# Fitting a nanobody to a helix of VapD

A methionine lies on a helix of the bacterial endoribonuclease VapD, just where a run of nonpolar side chains gives way to charged ones. That surface is the site for this nanobody. All structures and binding outcomes here are computational predictions, and none has been measured.

Target sequence: MYAIAFDLDQDMLEQTYHVPSYQNAYGDIKKALEAHGFTRQQGSVYFGDVSKVDAVSCVLAVMDLAKKNPWFAPSVQDIRMLRIEENNDLMPAVRKAVE

Starting nanobody: QVQLQESGGGLVQAGGSLRLSCAASGSTDGIVVMGWYRQAPGKEREFVAAILTSGGLLYADSVKGRFTISRDNAKNTVYLQMNSLKPEDTAVYYCAVYPLTDTIISYWGQGTQVTVSS

Structure prediction before any mutation:
Amino acid sequence: MYAIAFDLDQDMLEQTYHVPSYQNAYGDIKKALEAHGFTRQQGSVYFGDVSKVDAVSCVLAVMDLAKKNPWFAPSVQDIRMLRIEENNDLMPAVRKAVE
Amino acid sequence: QVQLQESGGGLVQAGGSLRLSCAASGSTDGIVVMGWYRQAPGKEREFVAAILTSGGLLYADSVKGRFTISRDNAKNTVYLQMNSLKPEDTAVYYCAVYPLTDTIISYWGQGTQVTVSS
């Protein structure tokens, strides 16, 4: 399974996004990545549908996102494609620790 | 429309080398990714390698260090140099090219057989 994880520079986002409500940028990213078969998992981490998304799909999704959203390239501090072998829920460990 | 012609497949002994070529013709101006996939009998088609027209390289873990993808921009041709071939590399190899469009569109070649004997 492939994931896209990104980090935005908030100062650059505030300068380059066209309205003061720069949090709308995260909605724009969500719309763009969902059109390419991704689903948001947590914050700025998106998982690709295993039946649709491979390494090339990740590249094309990011290029399309950047092309359609001119504020993205100057605002993105880091963006990675990750290959995920295992995805485990750690909430049981957190709950156990505070019993 | 894009037409793709693969070449360079064949039979080779384990440890040997082959070089695959894929020539793209037609409406090639918008292509942003060129790459290779493979399909072994009874298995799903899998990603092998890709090159971005901006210069980035992608490799599947199974071929890293053994395969090298390259591109001749003037000829719209992508190459896959396959070294240290293993029987597990036996598959039909497909060339694929991708324009940057609002929807994902891909163009595929007919495939070329690579057979690695022990």
């Amino acid at each position: 399974m492939y994931a896209i994880a990104f980090d935005l520079d908030q100062d650059m986002l505030e300068q380059t996004y066209h309205v003061p409500s720069y949090q709308n940028a995260y909605g724009d990213i969500k719309k763009a990545l969902e059109a390419h078969g991704f689903t948001r998992q947590q914050g700025s981490v998106y998982f690709g549908d295993v039946s649709k998304v491979d390494a090339v799909s990740c590249v094309l999704a990011v290029m399309d996102l950047a092309k359609k959203n001119p504020w993205f390239a100057p605002s993105v501090q880091d963006i990675r494609m990750l290959r995920i072998e295992e995805n485990n829920d750690l909430m049981p460990a957190v709950r156990k620790a505070v019993e | 429309q894009v037409q793709l012609q693969e070449s360079g497949g064949g039979l080779v002994q384990a440890g040997g080398s082959l070089r695959l070529s894929c020539a793209a013709s037609g409406s090639t101006d918008g292509i942003v990714v060129m790459g290779w996939y493979r399909q072994a009998p009874g298995k799903e088609r899998e990603f092998v390698a890709a090159i971005l027209t901006s210069g980035g390289l992608l490799y599947a873990d199974s071929v890293k260090g053994r395969f090298t993808i390259s591109r001749d921009n003037a000829k719209n041709t992508v190459y896959l140099q396959m070294n240290s071939l293993k029987p597990e590399d036996t598959a039909v190899y497909y060339c694929a090219v991708y324009p940057l469009t609002d929807t994902i569109i891909s163009y595929w070649g007919q495939g070329t057989q690579v057979t690695v004997s022990s």

Numbering runs sequentially along each chain and follows no antibody scheme. The methionine is target M63, with A55, V56, V59 and L60 on one side and D64, K67 and K68 on the other.

The binder's framework covers the start of the helix: Y37 hydrogen-bonds to target D54, and F47 rests on target A55 and V56. Binder D61 forms a salt bridge with target R83 on a strand. In the loops, binder V32 meets target M63 and V33 meets V56 (CDR1), while L52 meets V59 and L58 meets A55 (CDR2). In CDR3, Y98 covers target V56 and L60, L100 lies across M63, D64 and K67, and D102 pairs with K68.

Each candidate is made from, and compared with, the best design so far, called the parent. Its substitutions carry forward only if it ranks higher.

## The loops along the helix

Candidate 1, V33G+A50Q+L100F, ranks far worse than the parent. It cannot be placed reliably on VapD, so only the old contacts offer clues. Glycine removes the side chain that touches target V56, glutamine adds polar bulk beside that same valine, and a rigid ring replaces the leucine on target M63, D64 and K67. Any of these could spoil the fit.

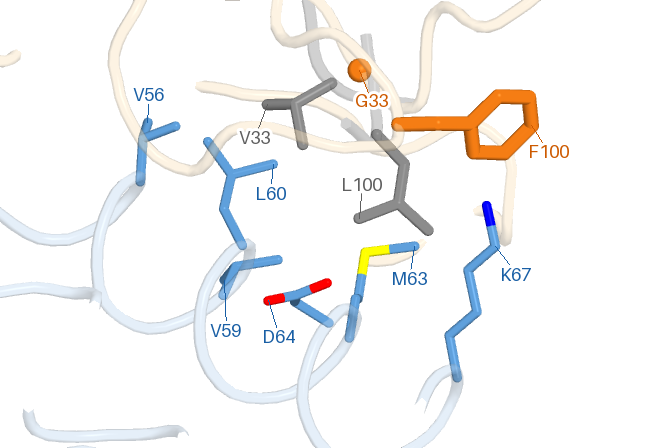
L100F and V33G laid onto the parent's pose near target V56, M63, D64 and K67, with old side chains gray, new ones orange and target residues blue. Each close-up shows one of several predicted models, with close polar atoms joined by dashes; the text counts only contacts that most of the models share.

With V32R+L52M+D102R, candidate 2 scores far below the parent and has no dependable pose. Arginine at binder 32 brings charge to a nonpolar contact with target M63. At binder 102 it could relieve the like-charge approach to target D64, but it would also turn the salt bridge with K68 into a repulsion.

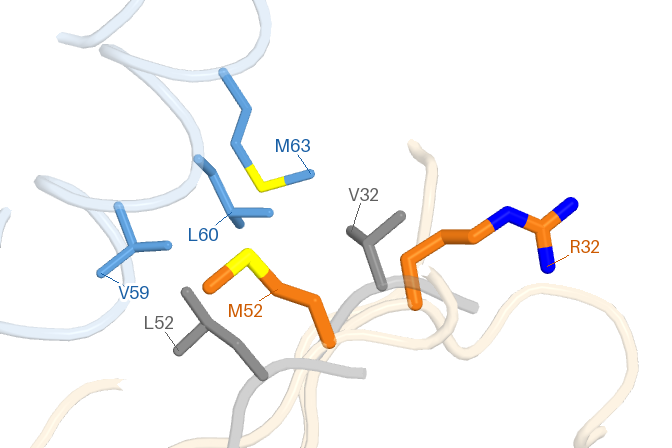
L52M and V32R beside target V59, L60 and M63.

Candidate 3 carries A50F+I104L, and predicted binding is much weaker. In the parent, binder A50 only grazes target V56, as I104 does H36 and L60. A light contact need not mean spare room, and the phenyl ring may crowd its neighbours, though no trustworthy pose is available to check.

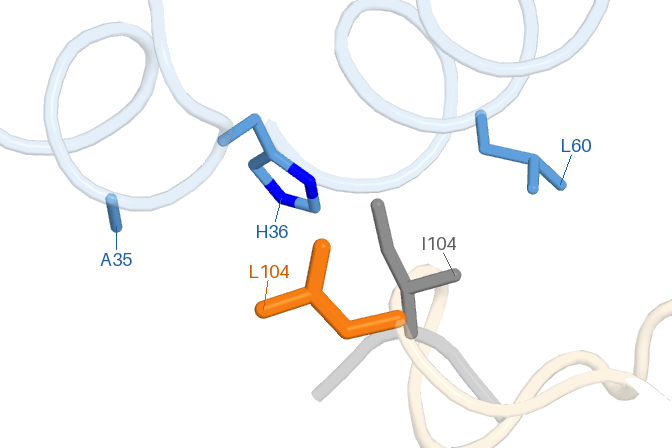
I104L laid onto the parent's pose, with target A35, H36 and L60.

## CDR3 and the surface around target L60

Candidate 4, L52T+Y98W+T101G, ranks better and becomes the parent. Binder W98 covers target V56 and L60 as tyrosine does, but with a broader ring system and no hydroxyl, which plausibly suits these aliphatic side chains. Binder T52 merely brushes target V59, G101 brushes K67, and I104 gains contact with D64. Binder D102 loses both its salt bridge to target K68 and its close approach to D64; its link to K68 in this parent is a backbone hydrogen bond. The gain cannot be assigned to one substitution from this comparison.

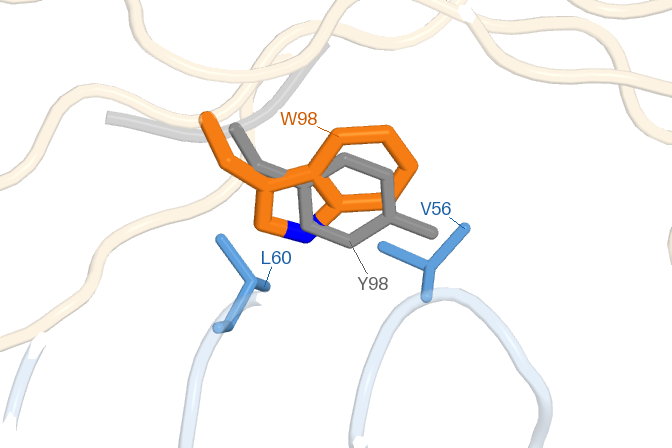
Y98W against target V56 and L60.

In candidate 5, V32T+W98Y+I104H, the modelled interaction gets much weaker, and the binder's position becomes uncertain. Each substitution adds polarity at a packing contact: binder 32 on target M63, 98 on V56 and L60, and 104 on L60 and D64. Burying polar groups without partners is a possible cost.

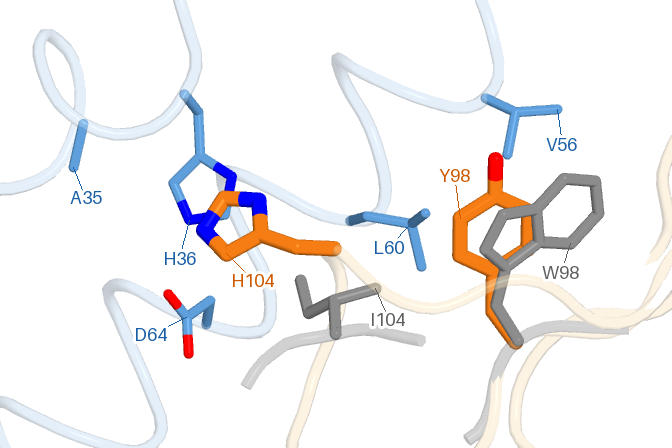
W98Y and I104H superposed on the parent's pose, near target H36, V56, L60 and D64.

D102Y+I104N, candidate 6, ranks lower. Neither new residue keeps a lasting contact, so the backbone hydrogen bond to target K68 and the packing of binder 104 on L60 and D64 both go. Asparagine's amide is probably a poor stand-in for isoleucine beside a leucine.

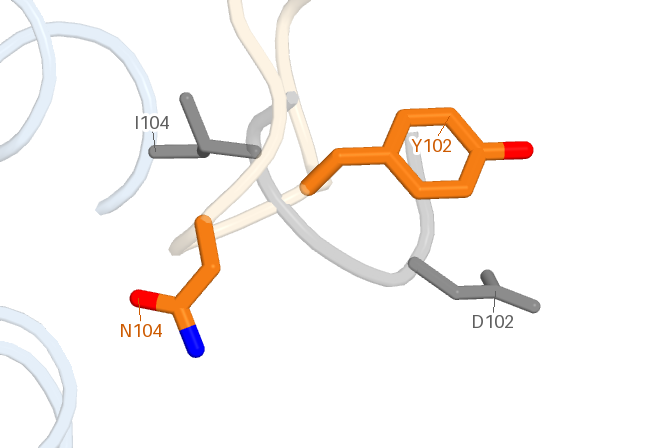
I104N and D102Y with the parent laid onto the new pose, where no target residue is near enough to draw.

Candidate 7, V33L+G101D+I104R, scores far below the parent. Binder L33 reaches target V56, V59 and L60, where the parent's valine rests on L60. However, binder D101 and R104 find no stable partners, and the isoleucine's packing on target L60 and D64 disappears. Wider contact in CDR1 apparently does not make up for losses in CDR3, and it may itself be a strain.

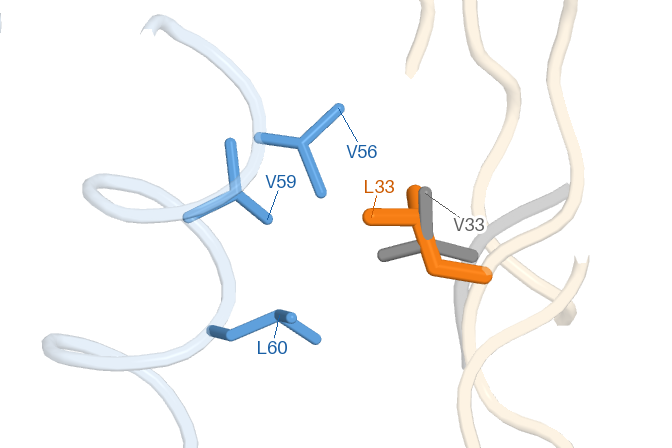
V33L among target V56, V59 and L60.

Predicted binding is much weaker for candidate 8, D29S+W98Y+G101T, which yields no reliable arrangement. Binder D29 has no lasting target contact to lose, and the other substitutions restore starting residues, including the tyrosine over target V56 and L60. The contacts do not explain so large a drop.

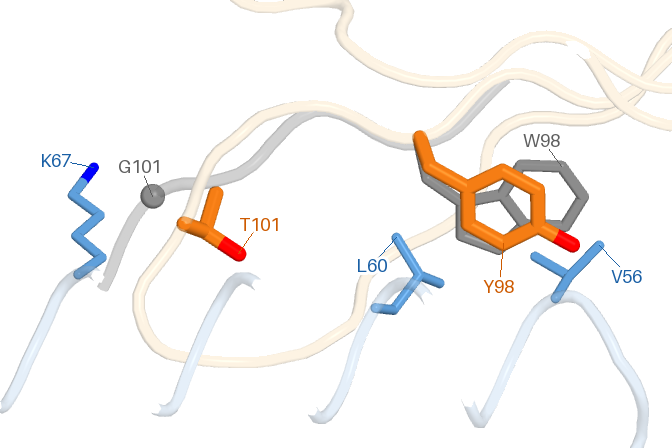
W98Y and G101T laid onto the parent's pose beside target V56, L60 and K67.

## Around target M63

Candidate 9 combines V32R+D102Y+I104L and ranks far lower. With no credible pose, one suspect is again the long, charged arginine in place of the valine on target M63. Tyrosine at binder 102 could also disturb the loop where it hydrogen-bonds to target K68.

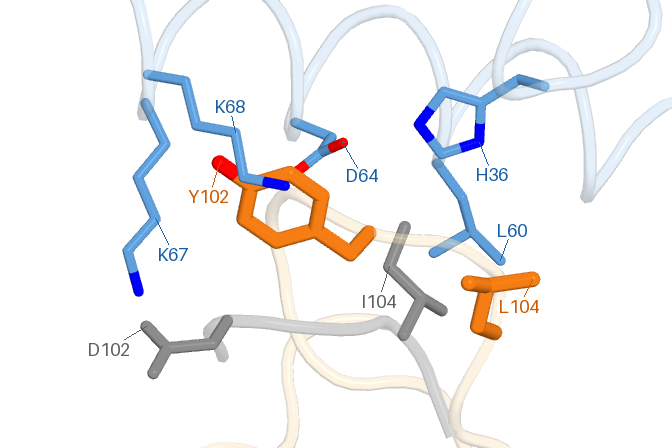
I104L and D102Y placed on the parent's pose, with target H36, L60, D64 and K68.

Candidate 10, T52V+L100M+G101L, ranks worse. Binder L100 lies on target M63, D64 and K67 and makes a backbone hydrogen bond to K67, whereas M100 holds none of these. Binder L101 takes up target M63 instead, V52 skims V59 and M63, and V33 and I104 lose their packing. The pattern suggests that CDR3 shifts into a less favorable position.

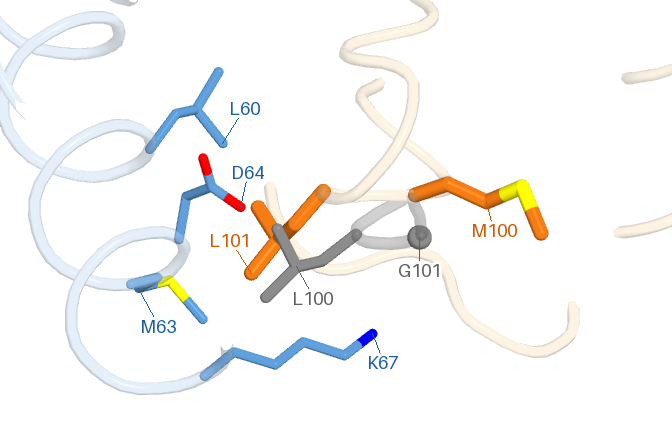
L100M and G101L near target L60, M63, D64 and K67.

With V32L+V33Y+L58M in candidate 11, the modelled interaction gets far weaker and no clear placement emerges. In the parent, binder V32 sits on target M63, V33 on L60, and L58 on A55 and V59. All the replacements are longer, so they may overfill the space between binder and helix despite being largely nonpolar.

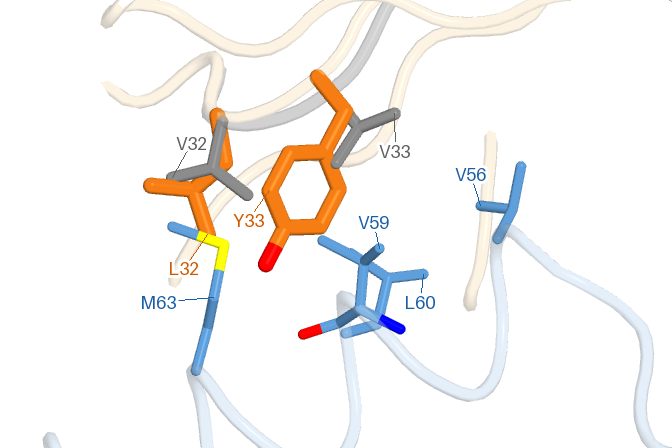
V33Y and V32L laid onto the parent's pose by target V56, V59, L60 and M63.

## CDR2 and the target's valines

Candidate 12, T52L+W98F+G101T, ranks about level with the parent, which is retained. Binder L52 regains target V59, F98 covers V56 and L60, and F47 picks up D54, while V33, Y37 and L58 give up some packing.

This sequence is simply the starting design with Y98F. Since it matches a parent that outranks the start, phenylalanine appears preferable to tyrosine here. Removing the hydroxyl may therefore matter more than enlarging the ring.

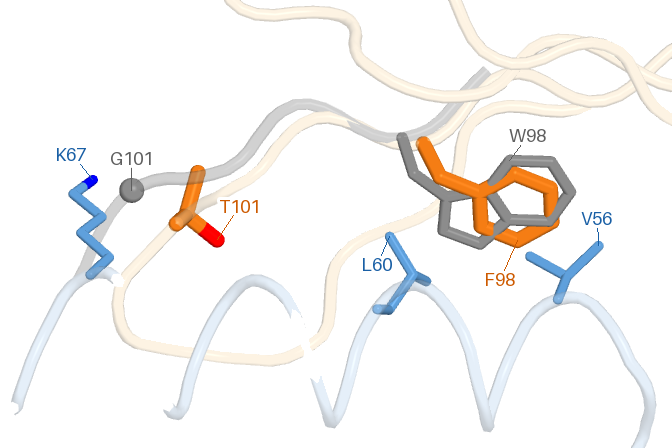
W98F and G101T with target V56, L60 and K67.

A50S+L58G+G101V puts candidate 13 far below the parent, without a dependable pose. Glycine deletes the leucine side chain covering target A55 and V59, and serine puts a hydroxyl near V56. Both plausibly make a poorer match for this nonpolar patch, and valine may also restrict the CDR3 backbone.

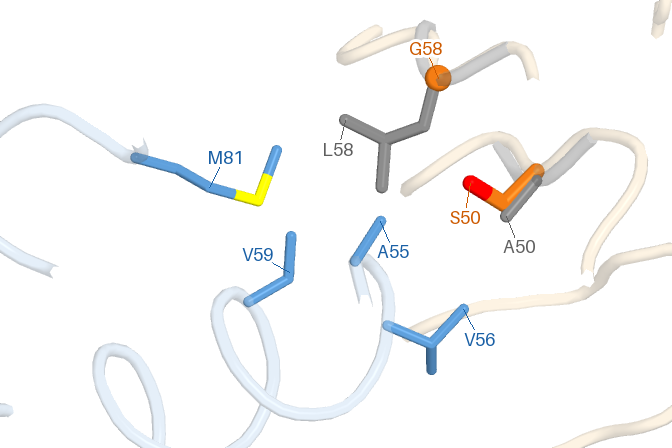
L58G and A50S superposed on the parent's pose, near target A55, V56, V59 and M81.

Candidate 14, T53D+P99K+I105L, scores above the parent and replaces it. Binder D53 just reaches target M63, while K99 and L105, like their predecessors, have no persistent target contact. Binder F47 gains target D54, and I104 loses D64. These contacts do not account for the gain; a change in loop shape on replacing proline is one possibility.

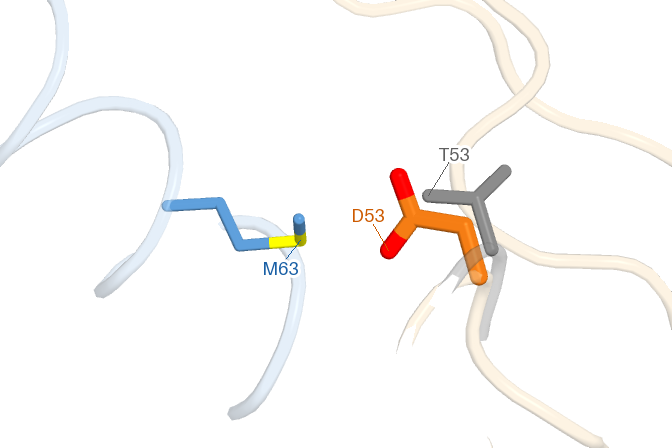
T53D beside target M63.

For candidate 15, T52V+G56L, predicted binding is stronger, and both substitutions carry forward. Valine has nearly the shape of threonine, with a methyl in place of the hydroxyl, and it turns a glancing contact with target V59 into packing. Binder L56 also lightly touches V59, which glycine does not steadily reach. Together they probably give that valine a better nonpolar cover.

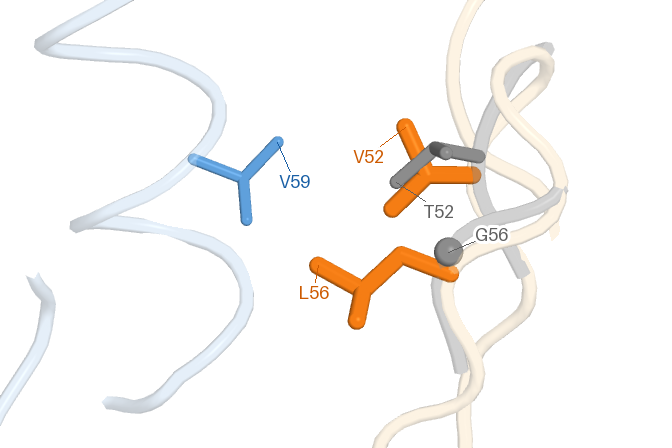
T52V and G56L around target V59.

Candidate 16, L56R+L58I+D102G, ranks far worse, and its placement is unresolved. Arginine brings charge near target V59, isoleucine changes the shape presented to A55, and glycine may loosen the backbone that bonds to K68. Their effects cannot be separated.

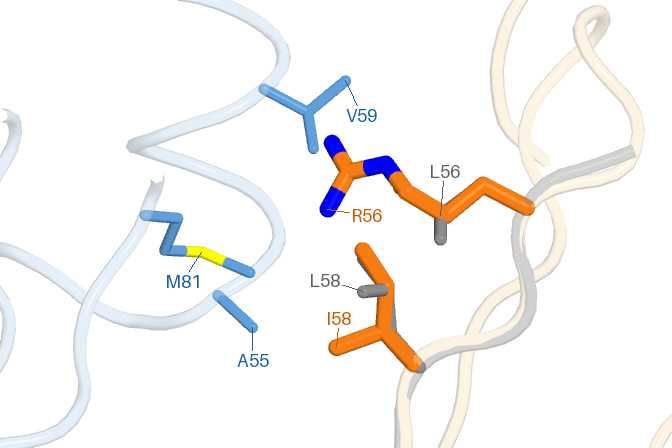
L58I and L56R laid onto the parent's pose, with target A55, V59 and M81.

A50F+D102S, candidate 17, scores below the parent. Binder F50 now presses on target A55, V56 and V59, but V33 loses target V56, F47 loses D54 and V52 loses V59. Binder S102 keeps the backbone hydrogen bond to target K68, and L100 gains one to K67. The likelier explanation is that the ring makes its contacts at its neighbours' expense.

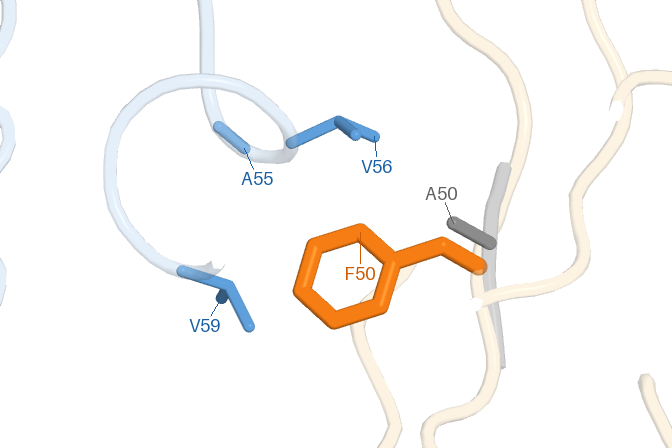
A50F against target A55, V56 and V59.

## CDR3 and the charged end of the helix

The modelled interaction gets weaker in candidate 18, W98Y+L100Y. Binder Y98 still covers target V56 and L60, but brings back the hydroxyl. Binder Y100 hydrogen-bonds to target D64 and stays on K67, yet leaves M63, and D102 loses its backbone bond to K68. The new hydrogen bond seems insufficient to offset these changes.

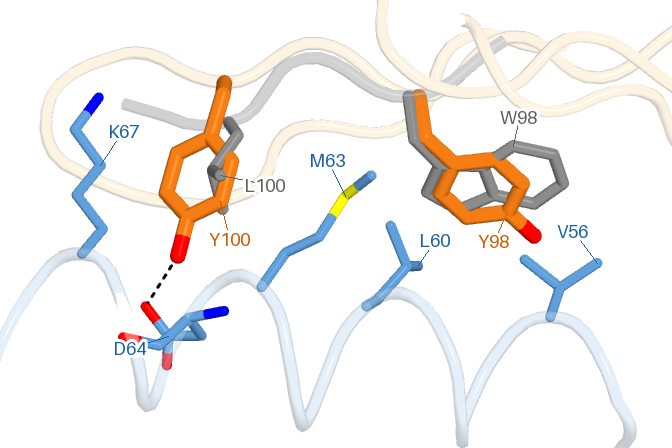
L100Y and W98Y with target V56, L60, M63, D64 and K67.

Candidate 19, G101E+I104L, ranks about the same as the parent and is not kept. Binder 104 trades target L60 and D64 for H36, to which binder T103 now hydrogen-bonds. Binder E101 and L100 gain backbone hydrogen bonds to target K67 and V33 gains L60, while L100 leaves D64 and D102 releases K68. Gains and losses appear to cancel.

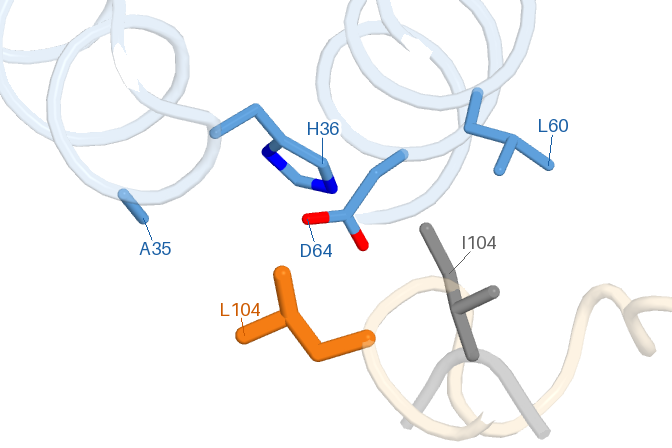
I104L near target A35, H36, L60 and D64.

## The whole interface

The best design is candidate 15, which ranks far better than the start. It carries L52V+T53D+G56L+Y98W+P99K+T101G+I105L, accumulated through candidates 4, 14 and 15.

Final nanobody: QVQLQESGGGLVQAGGSLRLSCAASGSTDGIVVMGWYRQAPGKEREFVAAIVDSGLLLYADSVKGRFTISRDNAKNTVYLQMNSLKPEDTAVYYCAVWKLGDTILSYWGQGTQVTVSS

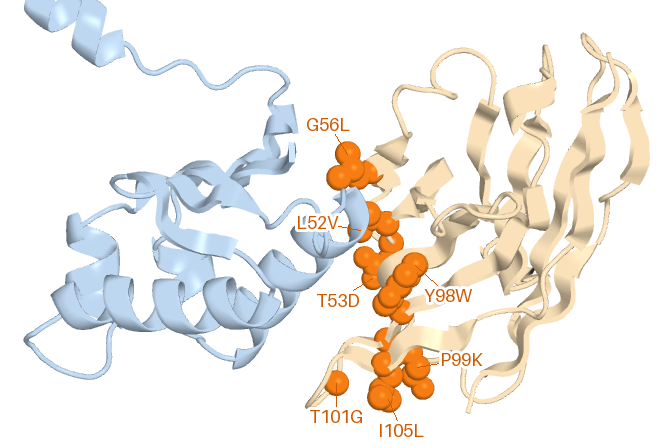
The final complex, with the target pale blue, the binder pale orange and side chains that differ from the start as orange spheres.

The predictions favor a closely fitted nonpolar surface over target A55, V56, V59, L60 and M63, with polar contacts at the edges. Binder Y37 and F47 cover target D54 to V56, and binder D61 pairs with R83 despite lying near E85. These framework residues are never varied, so their preferences are untested.

In CDR1 and CDR2, the favored side chains are aliphatic: binder V32 on target M63, V33 on V56, V52 on V59 with L56 nearby, L58 on A55, and a small alanine at binder 50. Every candidate altering binder 32, 33, 50 or 58 ranks lower, though always alongside other substitutions.

In CDR3, the predictions favor tryptophan or phenylalanine at binder 98 over target V56 and L60, leucine at 100 across M63, D64 and K67, and aspartate at 102 beside K68. Binder 104 suits isoleucine, with leucine tolerated in one combination, and 101 accepts glycine, threonine or glutamate in suitable backgrounds.

The modelled results argue against tyrosine at binder 98, polar or charged side chains at 32 and 104, added bulk at 32, 33 and 50, and glycine at 33 or 58. They favor adding a contact only where the neighbouring side chains keep their fit on the helix.